Designing a nanobody against the bacterial regulator GlnR

The target, GlnR: MSLSKITAHMVKIDPDMPLYSIGVVEDILGIPQRILRTYEEKGVIRPSRSDTNRRLYSQTDLSKIQYVHYLTHIKKVNLSGVKEIFDLLGKIPAEAREIILAESEQEIQALSEEKKKILHEGAEDIEKEILTK

The starting nanobody: DVQLVESGGGVVQPGGSLRLSCVASGYTISSRDMGWYRQAPGKEREKVAHINKYGDTYYADSAKGRFTISRDESKNTVYLQMNSLRPEDTAAYYCRALGPFGFFEYWGQGTLVTVSS

The site spans several target helices and the loop from Ile13 to Asp16. The binder's CDR3 loop lies against the helices, CDR1 faces target Glu98 and Glu105, and CDR2 meets the target loop. Numbering runs sequentially along each chain, without an antibody scheme.

All structures and outcomes here are computed, and none has been measured. Each candidate is built from and compared with the working design, the best so far, and only improvements carry forward.

Binder Phe103, in CDR3, rests against target Lys64, Tyr67 and Phe86. Is F103L likely to be harmful to binding?

Prediction: No, likely beneficial, and the change is kept. Leucine holds those partners and adds target Leu101, suggesting a better fit in this largely hydrophobic pocket, although binder Tyr54 loses target Ala8.

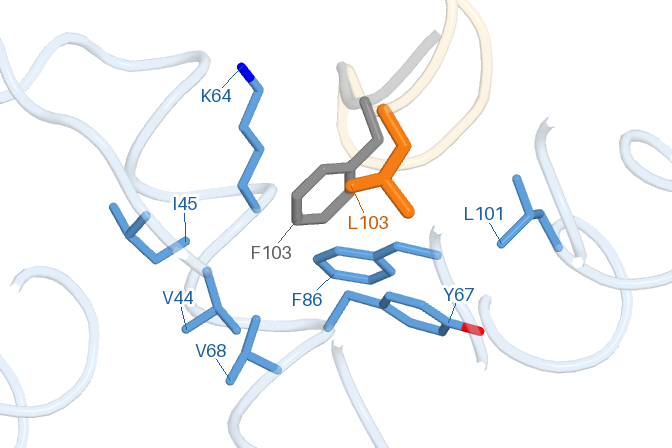
F103L, with the old side chain gray, the new one orange, and target residues including Lys64, Tyr67, Phe86 and Leu101 blue. In every panel, a dashed line is a polar contact in that particular model; some don't hold up in repeat predictions, and the text doesn't count them.

Binder Phe101, also in CDR3, touches target Ser63, Tyr67, Leu101, Ser104, Glu105 and Ile108, and shares a backbone hydrogen bond with Lys64. What is the expected outcome of F101L?

Prediction: Probably diminished binding. Leucine retains only Tyr67, Glu105 and Ile108. Binder Pro100 gains target Glu98, but this apparently cannot replace the ring's broad coverage.

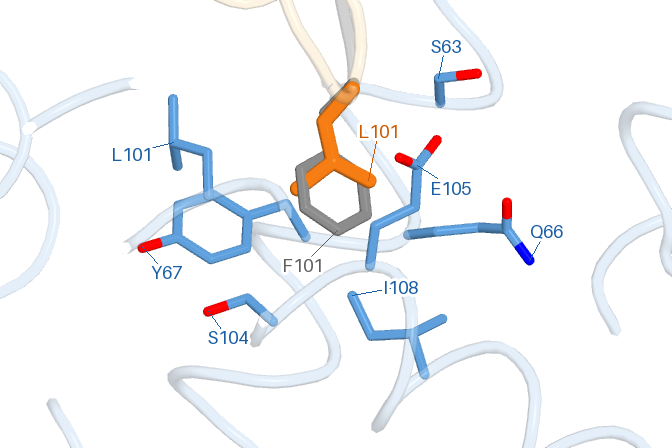
F101L beside target Tyr67, Glu105 and Ile108.

Binder Lys53, in CDR2, grazes target Glu105. Could K53F cost the binder some grip?

Prediction: Yes, the modelled grip loosens. Phenylalanine finds no stable partner, and an attraction to the glutamate is probably lost.

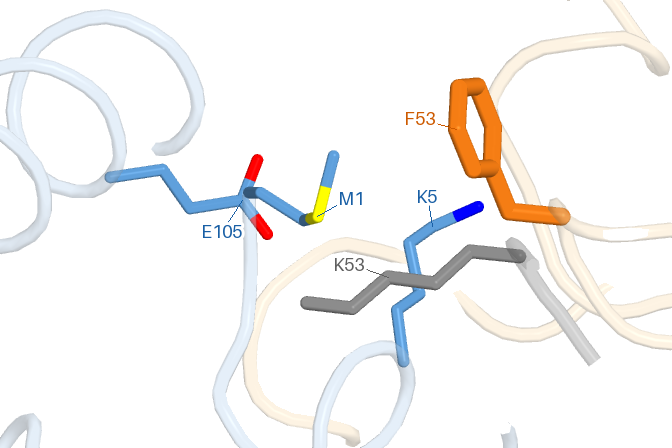
K53F with target Met1, Lys5 and Glu105.

Binder Asp33, in CDR1, brushes target Pro15, while binder Leu103 sits among target Lys64, Tyr67, Phe86 and Leu101. Does D33S+L103D reduce binding?

Prediction: Yes, computed binding falls sharply, and the binder cannot be placed reliably. Burying a charge at 103 is a plausible cause, though neither change is tested alone.

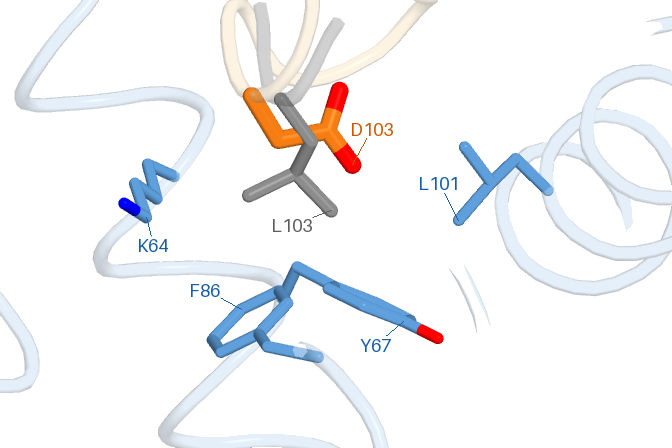
L103D with target Lys64, Tyr67, Phe86 and Leu101.

In CDR3, binder Phe101 spans the surface from target Tyr67 to Ile108. Binder Tyr106 leans on target Ala94 and Glu98 and hydrogen-bonds to Arg97 and Glu98. Is F101S+Y106N likely to be harmful?

Prediction: Yes, likely very harmful. Serine keeps only target Leu101, and asparagine scarcely reaches Arg97. The binder shifts, gaining contacts around target Pro15 while its Pro100 leaves target Leu101. Losing both rings probably removes too much packing.

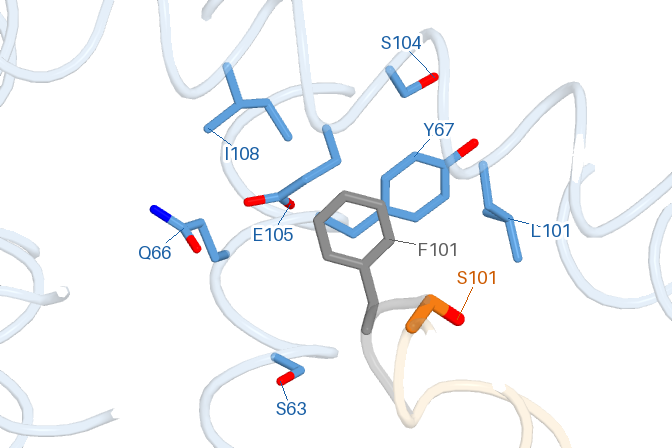
F101S with target Tyr67, Leu101 and Ile108.

Binder Gly99, in CDR3, makes glancing contact with target Glu98. What is the expected outcome of G99V?

Prediction: Probably unchanged binding, so glycine stays. Valine reaches target Leu101, suggesting there is room for a side chain but little reward.

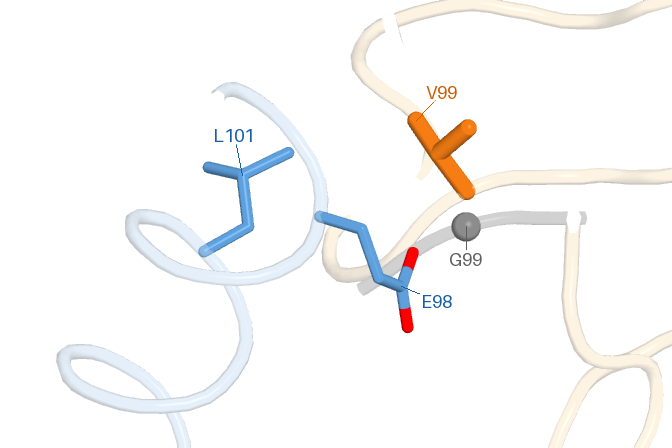
G99V beside target Glu98 and Leu101.

Binder Phe101 still lies across target Tyr67, Leu101, Glu105 and Ile108. Could F101E cost the binder some grip?

Prediction: Yes, the modelled grip loosens greatly, and no dependable arrangement emerges. A carboxylate probably suits neither the hydrophobic surface nor the like charge of Glu105.

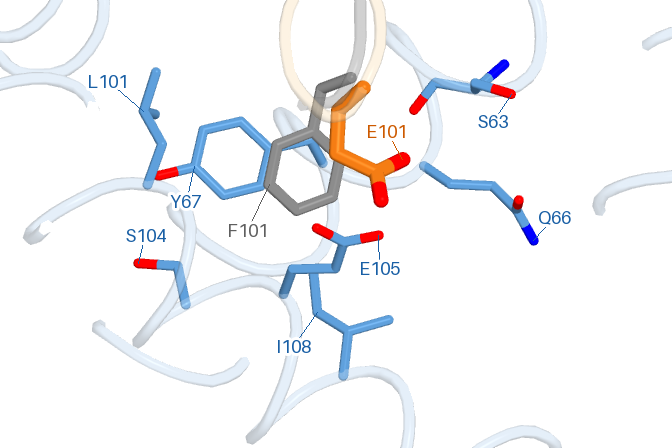
F101E with target Tyr67, Leu101, Glu105 and Ile108.

Binder Tyr58, in CDR2, rests on target Ile13 and Asp14, and binder Gly102, in CDR3, skims target Thr60 and Lys64. Does Y58R+G102K reduce binding?

Prediction: Yes, a large reduction is expected. Arginine only brushes target Val11, Lys12 and Ile13. Lysine meets target Thr60 and Ser63, while binder Phe101 loses its Ser63 contact and its hydrogen bond to Lys64. Crowding of CDR3 may contribute, but the two effects cannot be separated.

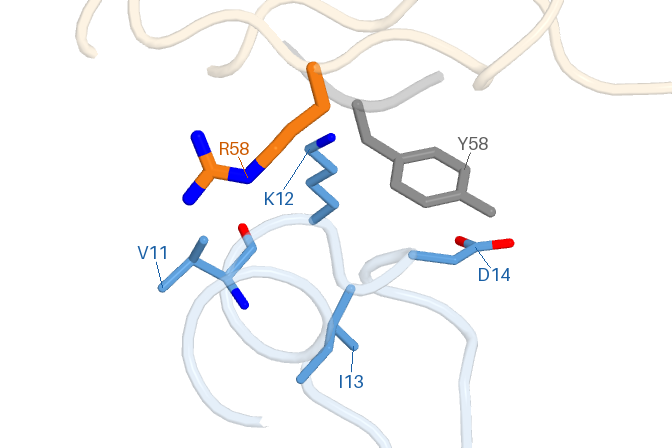
Y58R beside target Val11, Lys12, Ile13 and Asp14.

Binder Pro100, in CDR3, touches target Leu101. Is P100A likely to be harmful?

Prediction: No, likely beneficial, and it joins the working design. Alanine keeps that contact, adds target Glu105 and hydrogen-bonds through its backbone to target Glu98. Proline lacks a backbone NH, so supplying one may explain the gain.

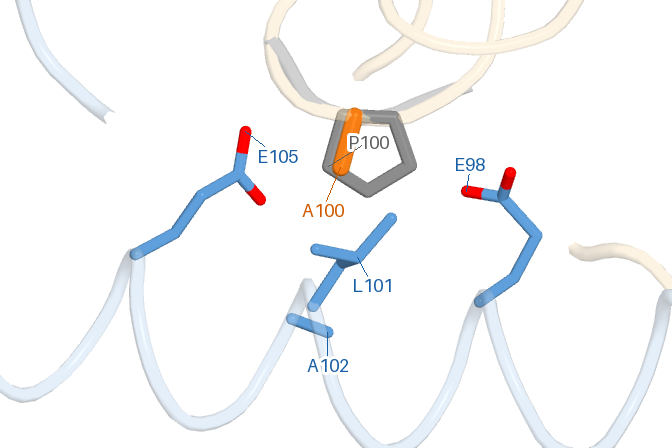
P100A with target Glu98, Leu101 and Glu105.

Binder Tyr58 covers Ile13 and Asp14 in the target loop. What is the expected outcome of Y58L?

Prediction: Probably unchanged binding, so tyrosine stays. Leucine touches only Asp14, which suggests the Ile13 contact is dispensable.

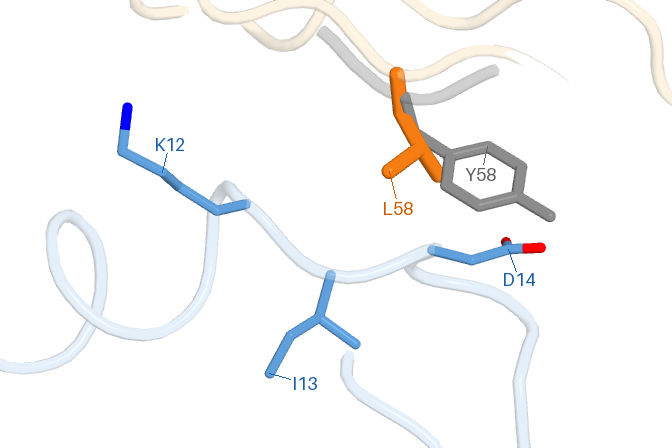
Y58L beside target Lys12, Ile13 and Asp14.

In CDR1, binder Gly26 just reaches target Glu95, and binder Ser31 has no steady partner. Could G26R+S31G cost the binder some grip?

Prediction: No, the modelled grip tightens, and both changes are kept. Arginine lies against Glu95 and forms a salt bridge, while Gly31 remains unengaged. The bridge is a plausible reason, although a contribution from glycine cannot be excluded.

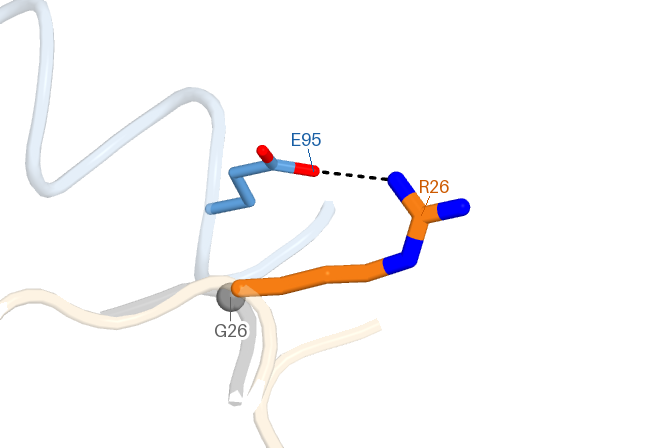
G26R beside target Glu95.

Binder Gly102 lightly contacts target Thr60, Ser63 and Lys64. Does G102N reduce binding?

Prediction: No, computed binding holds, and glycine stays. Asparagine packs against Thr60 and Lys64 and hydrogen-bonds to the Thr60 backbone, while binder Tyr58 gains target Pro15. These contacts do not explain the lack of improvement.

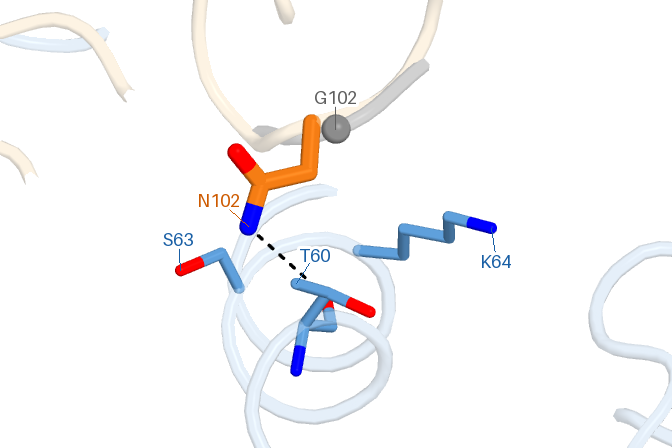
G102N with target Thr60, Ser63 and Lys64.

Binder Asp56, in CDR2, touches target Val11. Is D56Y likely to be harmful?

Prediction: No, likely neutral, so aspartate stays. Tyrosine keeps Val11 and adds target Lys12, perhaps too peripheral a contact to matter.

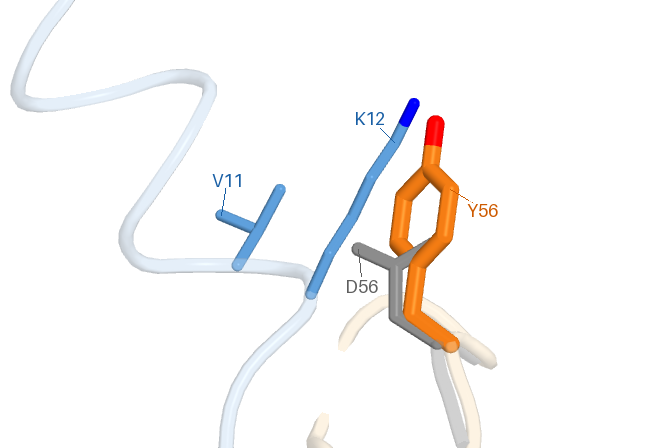
D56Y beside target Val11 and Lys12.

Binder His50, in CDR2, meets target Pro15, and binder Phe104, in CDR3, nestles among target Leu89, Gly90, Arg97 and Leu101. What is the expected outcome of H50V+F104T?

Prediction: Probably diminished binding. Valine keeps Pro15, but threonine merely grazes target Arg97 and Glu98, and binder Tyr106 loses its packing against Arg97. The vacated hydrophobic patch may be responsible, though neither change is isolated.

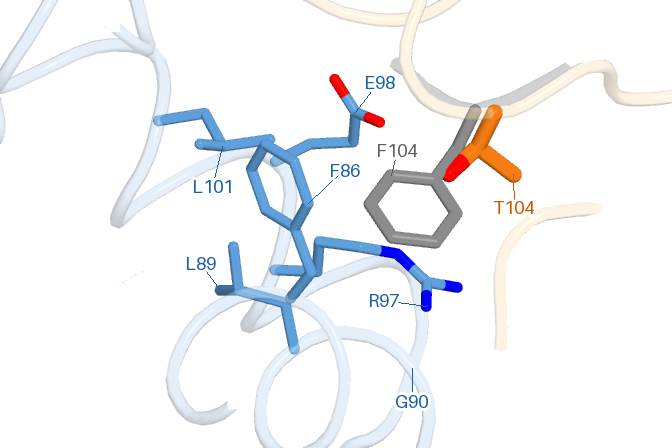
F104T with target Leu89, Gly90, Arg97 and Leu101.

Binder Asp56 still sits against target Val11. Could D56M cost the binder some grip?

Prediction: No, the modelled grip stays as before, and aspartate remains. Methionine touches target Met10 and Val11. Acidic, aromatic and aliphatic side chains fare alike, so this position appears tolerant.

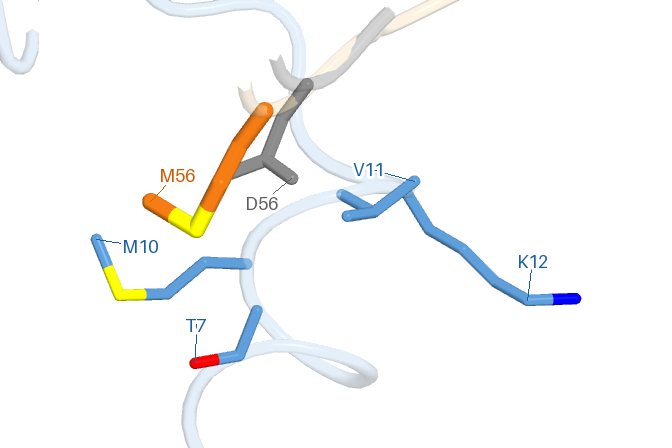
D56M beside target Met10 and Val11.

The best design carries G26R+S31G+P100A+F103L. Its interface is modelled with confidence, and it is predicted to bind far better than the start.

Its sequence: DVQLVESGGGVVQPGGSLRLSCVASRYTISGRDMGWYRQAPGKEREKVAHINKYGDTYYADSAKGRFTISRDESKNTVYLQMNSLRPEDTAAYYCRALGAFGLFEYWGQGTLVTVSS

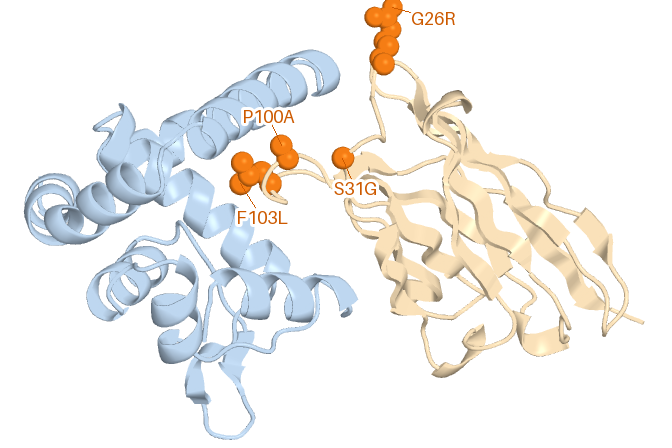
The final complex, with the target pale blue, the binder pale orange and side chains that differ from the start as orange spheres.

The predictions favor a binder whose CDR3 covers the target helices with hydrophobic side chains: phenylalanine at 101, leucine at 103, and probably aromatic rings at 104 and 106, though those two are changed only in paired candidates. Position 100 does better with alanine, whose backbone can bond to target Glu98.

Around this core, the favored design sets positive charges against target acids: binder Arg26 against Glu95, Arg32 against Glu105, Lys47 against Asp14 and Asp16, and Arg96 against Asp16. Lysine is also preferred to phenylalanine at binder position 53. Positions 56, 58, 99 and 102 accept some substitutions without predicted gain.

The predictions disfavor shrinking the CDR3 rings at 101, 104 and 106, placing an acid at 101 or probably 103, and combining arginine at 58 with lysine at 102.